# Mutations in a minibinder against a putative pyruvate, phosphate dikinase regulatory protein

Target, from Alphaproteobacteria (possibly a single domain): MLKEDTIKNNNKNIHIHIISDSTGETVSTVSRSAIAHFKNFNPIEHSWVLVRSEKQLKNIIEEIKENKGLVIYTIIDKNLRKTLEKGCEKLGVPIVPVLDPVVNAIDNYFHYDLAIDEPGRQHSLSHGYFDRIGAMQFTLAHDDGQLSHDLESADIVLVGVSRTSKTPTSMYLANRGIRTANVPVVPNINLPENLFFSKALVIGLTTSPERLIQIRKSRLNSVGEKKTTNYVEEDLIKEEVLSAKKLFLKNKWPIIDVTRKSIEETAAAALEYLRVYKENRNKEI

Starting binder: MSRRERRRLERQIERALLLMLFELYLEFFDKLADDDDNDDDELRFILERKEELKRIIDEARRDDEDFFEAAERFFERVLREIFAV

Folding the sequences together gives this model.
């Protein structure tokens, strides 16, 4: 009644695709622990980390097609999860979301048991952890105009010239669960075409030309350059700011002047535009 | 599972989830540092804050949940300071 003789000679090759929107440490740990439980497997691991775009997922799904096997993943972004899940369903491969069931179970436990056992204790996960992580991952992937082909997944798209606080404002909004893309306006470079067709709220950020001139003049004065160069650069800066503002007005995008606003005030203005935008969209349905 | 065992598991999972959040904060610092419009002082400020957050994360990996709240408040404070005069 000894069946141990067959283990080494009967190991089955199995492909395992480990897919994470972060470093993959948690998914790898769970995956290896589960696989080590089964002696008859010879696992061939395929690791995919920092997965945050549809393009990456399309490439991953093709690799899964060529090496069909188990898919174990942590992806917070709901649109990316849907793409991966549909792709695996079409391929007929098994797929397991590692963290979603665990976090949902913990969220239920924390809201119920903490309120009963330790009333009044604050919990760092009580502010929509999933929405916050997903928004931060989206915003990282869509900083500085990157991945513009899926801008319609954004809640807000910030558009503006340099020094309008696009990046820190988008990060502040993302840390509060708002999926925010950041698209620069650069002279003589066209904006992404889908920016004009997306249903996401587009907000133009502007600042005073005088503020930008002051910043750029301090650099020129440090090198002792010609004063006639200063006048030409001032006219170019004024044209840059004016051209961006005309673009925002032409497209009827709301405008936030950030010249005298903190990041918190800029974010609050953006959130008010988002609230109104959502209300108007609901009325049209 | 005992009440004590449940609380230990809950803290371990909470710690892992919060460390995922802190890793995203480090990525945000990298994005802030990549801005071509940074002057030398702005870049130094961002890199110094990133190193300070790394130390907070390392302490959180060795110790309790109190460091997690400090790191979260630290990150939001840095975002405010980048815009401040």
């Amino acid at each position: 009644m000894l069946k141990e003789d067959t283990i080494k000679n009967n190991n089955k090759n199995i492909h395992i695709h480990i897919i994470s929107d972060s470093t993959g440490e948690t998914v790898s740990t769970v995956s290896r622990s589960a696989i080590a439980h089964f002696k008859n497997f010879n696992p061939i691991e395929h690791s995919w980390v920092l997965v945050r775009s549809e393009k990456q997922l399309k490439n991953i799904i093709e690799e899964i097609k060529e090496n069909k096997g188990l898919v174990i993943y942590t992806i917070i972004d709901k649109n990316l999860r849907k793409t991966l899940e549909k792709g695996c369903e079409k391929l007929g491969v098994p797929i397991v979301p590692v963290l979603d069931p665990v976090v949902n179970a913990i969220d239920n436990y924390f809201h119920y048991d903490l309120a009963i056992d330790e009333p009044g204790r604050q919990h760092s996960l009580s502010h929509g952890y999933f929405d916050r992580i997903g928004a931060m991952q989206f915003t990282l992937a869509h900083d500085d105009g990157q991945l513009s082909h899926d801008l319609e997944s954004a809640d807000i798209v910030l558009v503006g010239v340099s020094r309008t606080s696009k990046t820190p404002t988008s990060m502040y909004l993302a840390n509060r669960g708002i999926r925010t893309a950041n698209v620069p306006v650069v002279p003589n470079i066209n904006l992404p075409e889908n920016l004009f067709f997306s249903k996401a709220l587009v907000i133009g950020l502007t600042t005073s030309p005088e503020r930008l001139i002051q910043i750029r003049k301090s650099r020129l004065n440090s090198v002792g350059e010609k004063k006639t160069t200063n006048y030409v650069e001032e006219d170019l800066i004024k044209e840059e700011v004016l051209s961006a503002k005309k673009l925002f007005l032409k497209n009827k995008w709301p405008i936030i002047d950030v010249t005298r606003k903190s990041i918190e005030e800029t974010a609050a203005a953006a959130l008010e535009y988002l609230r109104v935008y959502k209300e108007n969209r609901n009325k049209e349905i | 599972m005992s009440r004590r065992e449940r609380r230990r598991l809950e803290r371990q999972i909470e710690r892992a989830l919060l460390l995922m959040l802190f890793e995203l904060y480090l990525e945000f610092f990298d994005k802030l540092a990549d801005d071509d419009d940074n002057d030398d002082d702005e870049l130094r400020f961002i890199l110094e804050r990133k190193e300070e957050l790394k130390r907070i994360i390392d302490e959180a990996r060795r110790d309790d949940e109190d460091f997690f709240e400090a790191a979260e408040r630290f990150f939001e404070r840095v975002l405010r300071e980048i815009f401040a005069v």

The binder's first helix lies along a largely hydrophobic target surface that includes Y129, I133, M136 and L140. An acidic loop faces the target's R163, and the third helix reaches its Y172, I263 and E264. Residues numbered above 85 are the target's; lower numbers are the binder's unless stated otherwise.

All structures and binding effects here are computed predictions, not experimental findings. Each variant is built on and compared with the baseline, the best design so far.

## L21I and V85Q

Together, L21I and V85Q bring a predicted affinity gain. In helix 1, the β-branched I21 keeps leucine's contacts with the target's R132, I133 and M136 and adds Y129. At the C-terminus, where valine had no steady contact, Q85 forms a backbone hydrogen bond with I263. The pose shifts, and either mutation could be responsible for the gain. This variant becomes the baseline.

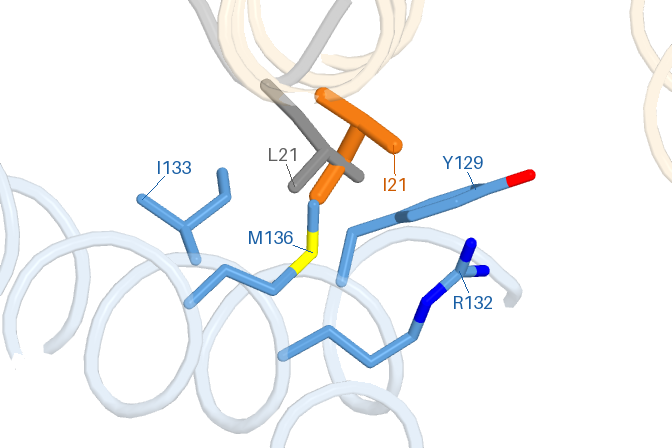
L21I beside target Y129, R132, I133 and M136, with the old side chain gray, the new one orange and target residues blue. Each close-up shows one of several predicted models, with close polar atoms joined by dashes; the text follows the consensus of the predictions, so the two can differ.

## I21Y and E42Q

For this binder, I21Y with E42Q is predicted to be binding-neutral. Y21 retains isoleucine's partners and hydrogen-bonds to N175 in a shifted pose, while Q42 in helix 2 gives up the salt bridge to R163. The effects may cancel, or both may be small. The baseline stands.

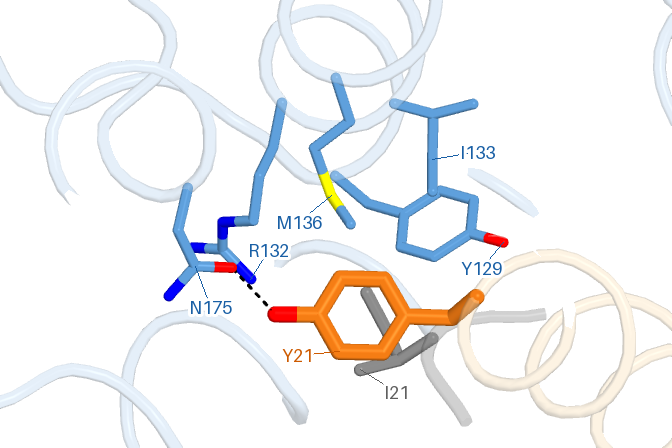
I21Y with target Y129, R132, I133, M136 and N175.

## L17A and I21V

The L17A and I21V pair seems to hurt predicted binding. Both shorten hydrophobic side chains in helix 1. Position 17 loses F130 and I133, position 21 loses R132, I133 and M136, and each retains only Y129 as the pose shifts. The smaller residues probably leave this surface underfilled, and neither is kept.

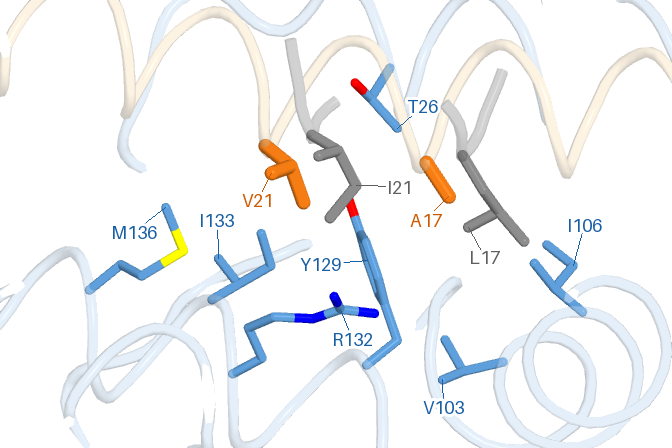
L17A and I21V amid target residues including Y129, R132, I133 and M136.

## L17T and E23Y

L17T with E23Y gives a large predicted affinity loss, and the variant cannot be placed reliably on the target. In the baseline, L17 rests against Y129, F130 and I133, a patch that may suit a small polar threonine poorly. Its helix neighbor E23 hydrogen-bonds to the target's T26 near the like-charged target E25, so tyrosine there may also contribute.

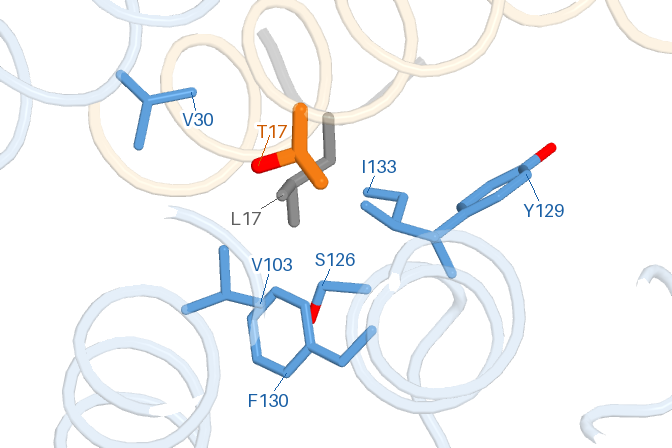
L17T, overlaid on the baseline pose, near target Y129, F130 and I133.

## Q12L and N38W

Combined, Q12L and N38W hinder binding in the model. Q12 in helix 1 only grazes the target's S33, and leucine makes no steady contact. In the loop, N38 brushes R163 and R219, whereas W38 lies against R163. The binder's D35 loses its salt bridge to that arginine, suggesting that the bulky ring disturbs the loop's charge pairing.

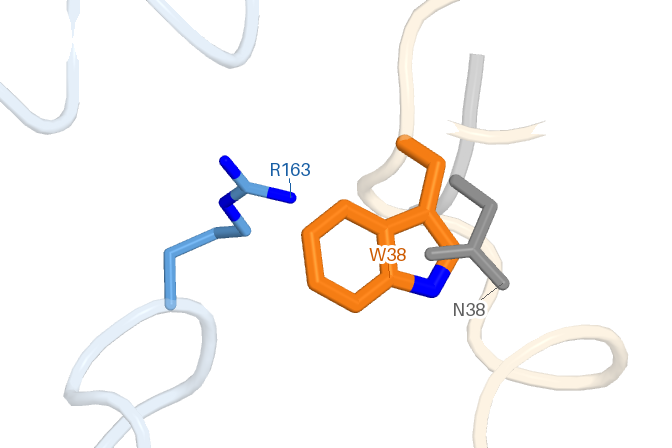
N38W beside target R163.

## E14D and D37E

The E14D and D37E mutations seem to do little to predicted binding. Position 14 in helix 1 trades a glancing contact with L125 for one with Y129. The longer E37 still lies against R163 and adds R219 packing, a hydrogen bond to S162 and a salt bridge to R216. These additions yield no net benefit, and the baseline stays.

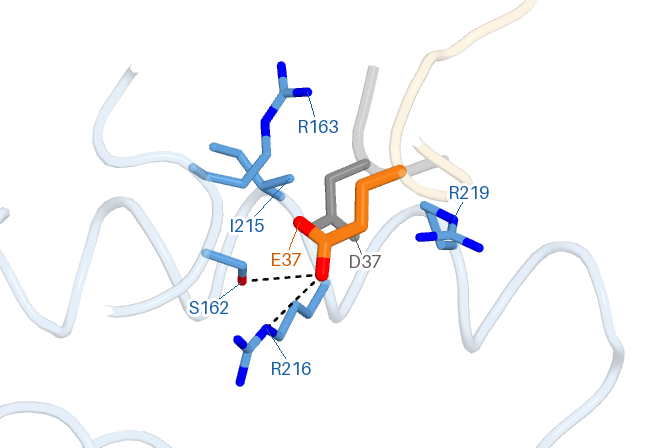
D37E with target S162, R163, I215, R216 and R219.

## K31R and R61E

With K31R and R61E, the model indicates an affinity gain. Late in helix 1, R31 keeps lysine's packing against L140 and D143, and adds a salt bridge to D143 and a hydrogen bond to the L140 backbone. Its guanidinium group can serve several acceptors at once, which plausibly explains the gain, although R61E is not tested separately. That loop mutation removes a salt bridge to the target's E25. Both enter the baseline.

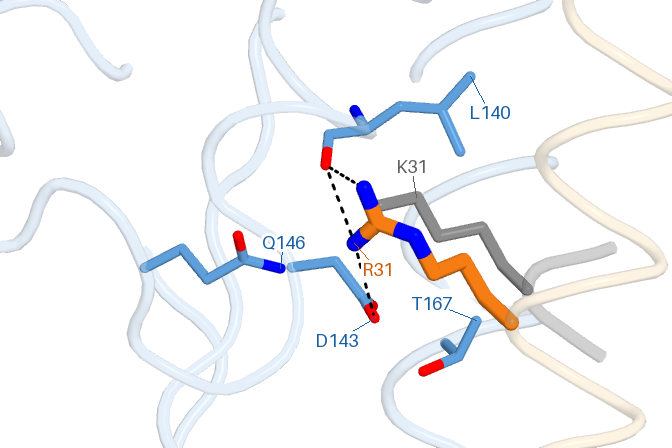
K31R with target L140, D143, Q146 and T167.

## E42Q and F83Y

Here, E42Q with F83Y hinders predicted binding. Q42 loses the R163 salt bridge, and the binder's D37–R216 and N38–R163 interactions, present in this baseline, also disappear. In helix 3, Y83 preserves phenylalanine's contacts and adds packing against E264. A weakened polar network is a possible cause, although E42Q was tolerated alongside I21Y.

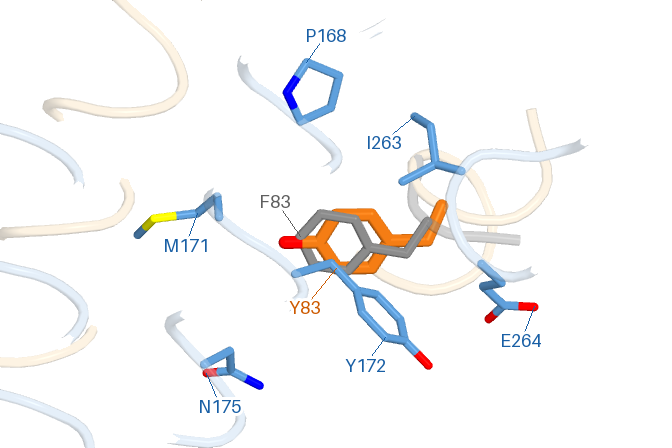
F83Y amid target residues including Y172, I263 and E264.

## R15N and E27M

The R15N and E27M combination seems to hurt predicted binding severely. Both lie in helix 1, where position 15 has no steady target contact before or after. M27 still touches L140 and the target's R52 but cannot form glutamate's salt bridge with the latter. The binder's Y25, F28 and R31 also lose contacts, suggesting a wider disturbance.

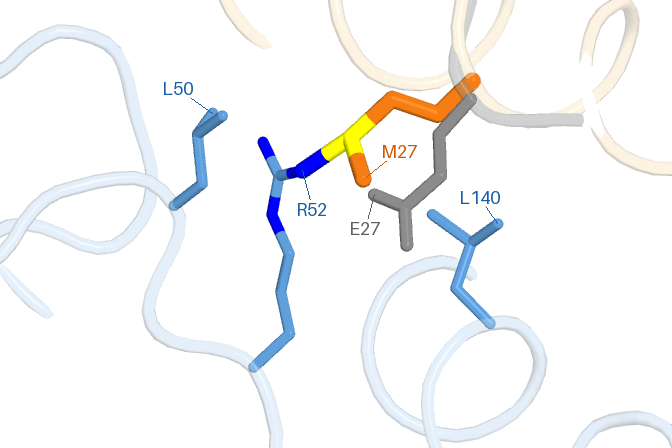
E27M with target L50, R52 and L140.

## E27M and D64S

Pairing E27M with D64S produces a large computed affinity loss. M27 retains only L140, while position 64 in helix 3 remains clear of the target. The pose shifts, moving the binder's F28 from T167 and P168 toward M136 and T139. Methionine at 27 is common to two large losses, making it the likelier cause.

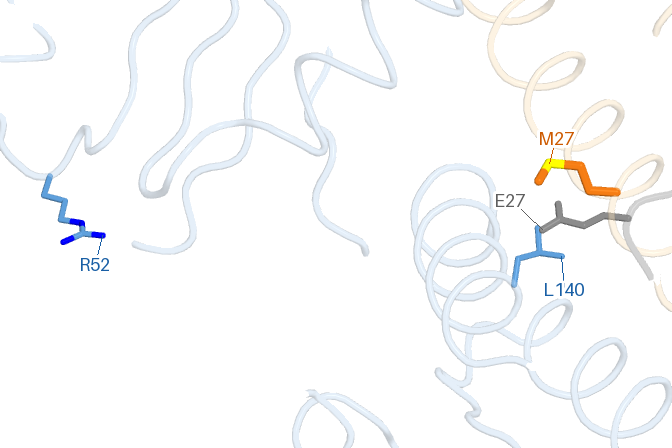
E27M with target R52 and L140.

## Y25Q and A84P

In the model, Y25Q with A84P hinders binding. Q25 in helix 1 keeps the N175 hydrogen bond and M171 contact but loses the ring's packing against M136 and N175. Proline, which lacks a backbone NH, may distort the end of helix 3, and it gives up alanine's light contacts with S262 and E264. Either could underlie the loss and the accompanying shift in pose.

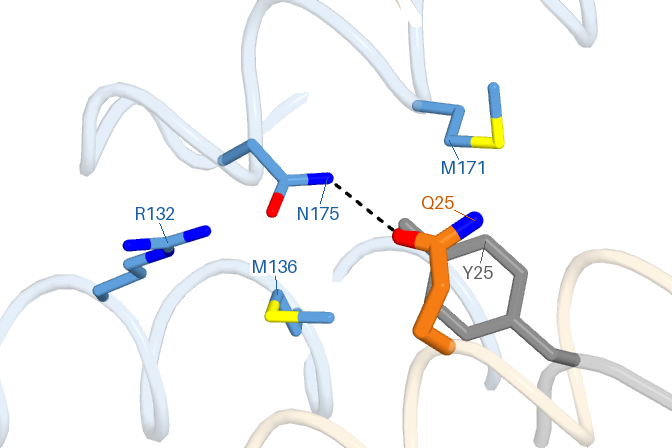
Y25Q with target R132, M136, M171 and N175.

## D37E and F83Y

The D37E and F83Y pair seems to leave predicted binding unchanged. E37 reproduces aspartate's contacts with S162, R163 and R216. Y83 keeps phenylalanine's contacts and adds a hydrogen bond to N175. Both conservative mutations appear tolerated, but neither is adopted.

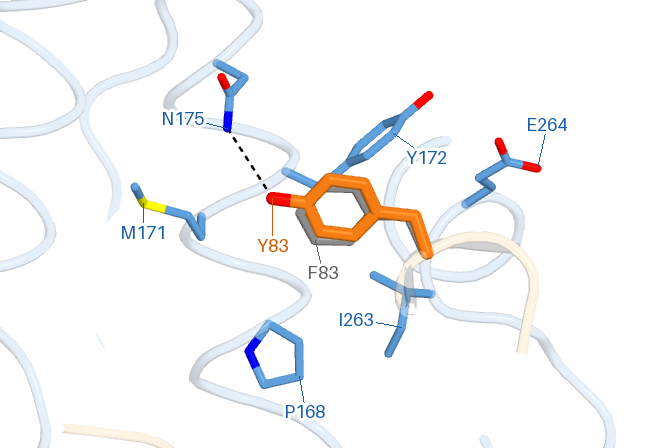
F83Y amid target residues including Y172, N175, I263 and E264.

## I21V and Q85F

I21V with Q85F carries a predicted affinity loss. One carbon smaller than isoleucine, V21 holds Y129 and I133 but loses R132 and M136. F85 only skims K261, S262 and I263 and lacks the terminal backbone hydrogen bond. The result again suggests that valine is too small at 21, though Q85F may share responsibility.

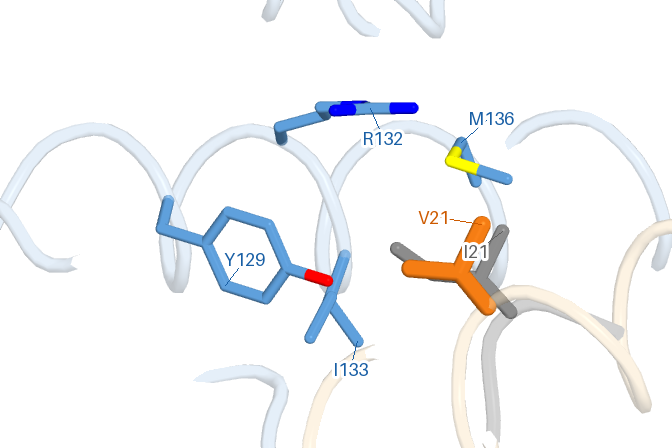
I21V with target Y129, R132, I133 and M136.

## E14V and D40S

For this design, E14V with D40S is expected to hinder binding. In the present baseline, E14 packs against L125 and Y129 and hydrogen-bonds to the latter. Valine cannot make that bond and meets I106 instead in a shifted pose. S40 in helix 2 loses a faint S222 contact and removes a negative charge near the loop, whose D37–R216 and N38–R163 interactions vanish. Either change could matter.

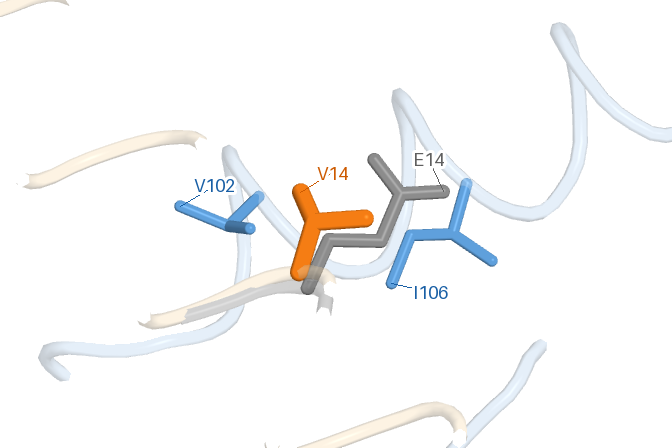
E14V near target V102 and I106, with the baseline binder overlaid on the variant's pose.

## R31P and D37S

The R31P and D37S mutations seem to hurt predicted binding greatly, leaving no dependable pose. Proline cannot supply arginine's bonds to D143 and L140 and probably disrupts helix 1. Serine removes the charge that pairs position 37 with R216. Their separate costs are unknown.

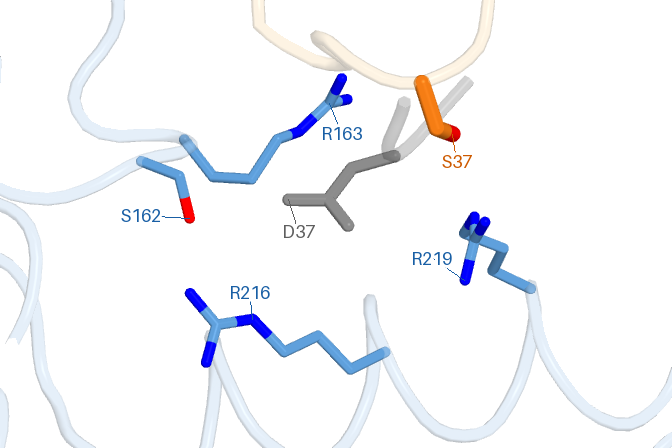
D37S, overlaid on the baseline pose, with target S162, R163, R216 and R219.

## I13V and E27L

For I13V with E27L, the prediction is essentially no change in affinity. In helix 1, the shorter V13 keeps I106 and loses V102. L27 keeps L140 and loses the salt bridge to the target's R52. That bridge therefore appears dispensable here, and the contacts do not explain why the methionine variants fare so much worse. The baseline stays.

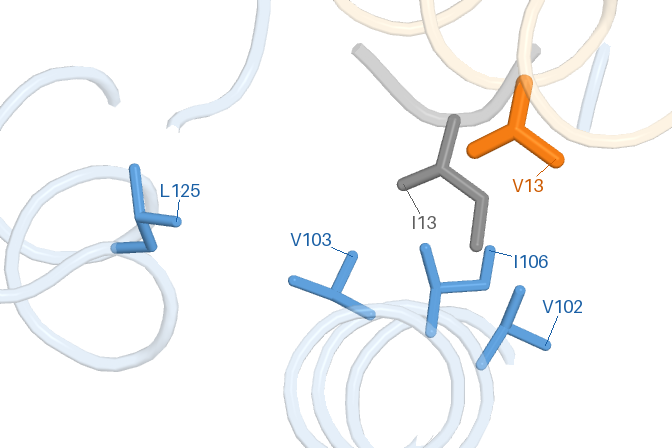
I13V with target V102, V103, I106 and L125.

## L79M and A84K

Together, L79M and A84K are binding-neutral in the model. In helix 3, M79 adds Y172 to leucine's contact with E264. K84 lies against E264, which alanine only grazed, but forms no salt bridge. This region seems to accept longer, flexible side chains without rewarding them, and neither mutation is kept.

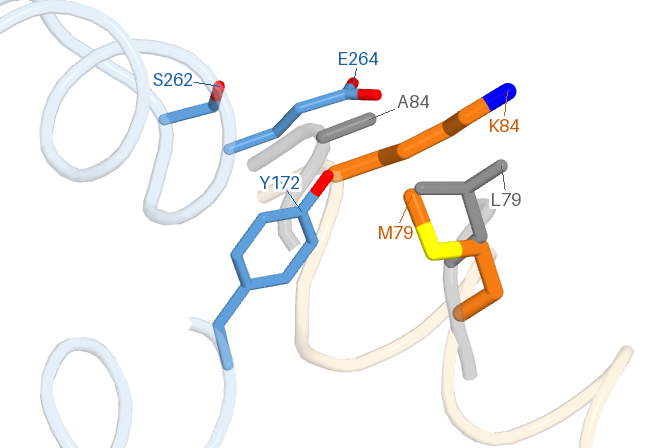
L79M and A84K with target Y172, S262 and E264.

## The best design and what the target favors

The best design carries L21I, K31R, R61E and V85Q. Its interface is confidently modelled, and its predicted binding is far better than that of the starting binder.

Final binder: MSRRERRRLERQIERALLLMIFELYLEFFDRLADDDDNDDDELRFILERKEELKRIIDEAERDDEDFFEAAERFFERVLREIFAQ

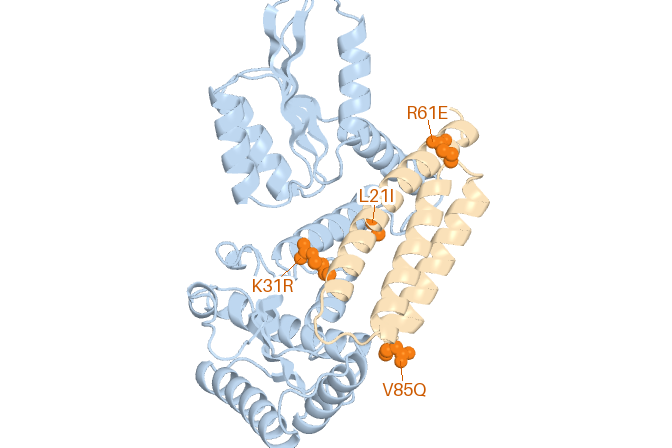
The final complex, with the target pale blue, the binder pale orange and side chains differing from the start as orange spheres.

The predictions favor substantial hydrophobic side chains along binder helix 1: leucine at 17 and isoleucine at 21 against the target's Y129–M136 stretch, and tyrosine at 25 against M136, M171 and N175. The binder's L24, F28 and L32, never varied, extend this surface. Around it, the favored design places glutamate at 14 beside Y129, arginine at 31 beside D143, and acids at 35, 37 and 42 facing R163 and R216. Either aspartate or glutamate serves at 37. In helix 3, phenylalanine or tyrosine at 83 covers Y172 and I263, with backbone hydrogen bonds from 83 and 85 securing the terminus.

Because every variant pairs two mutations, individual preferences remain inferences. The predictions argue against small residues at 17 and 21, methionine at 27, proline at 31 or 84, tryptophan at 38, and removing negative charge in and around the acidic loop.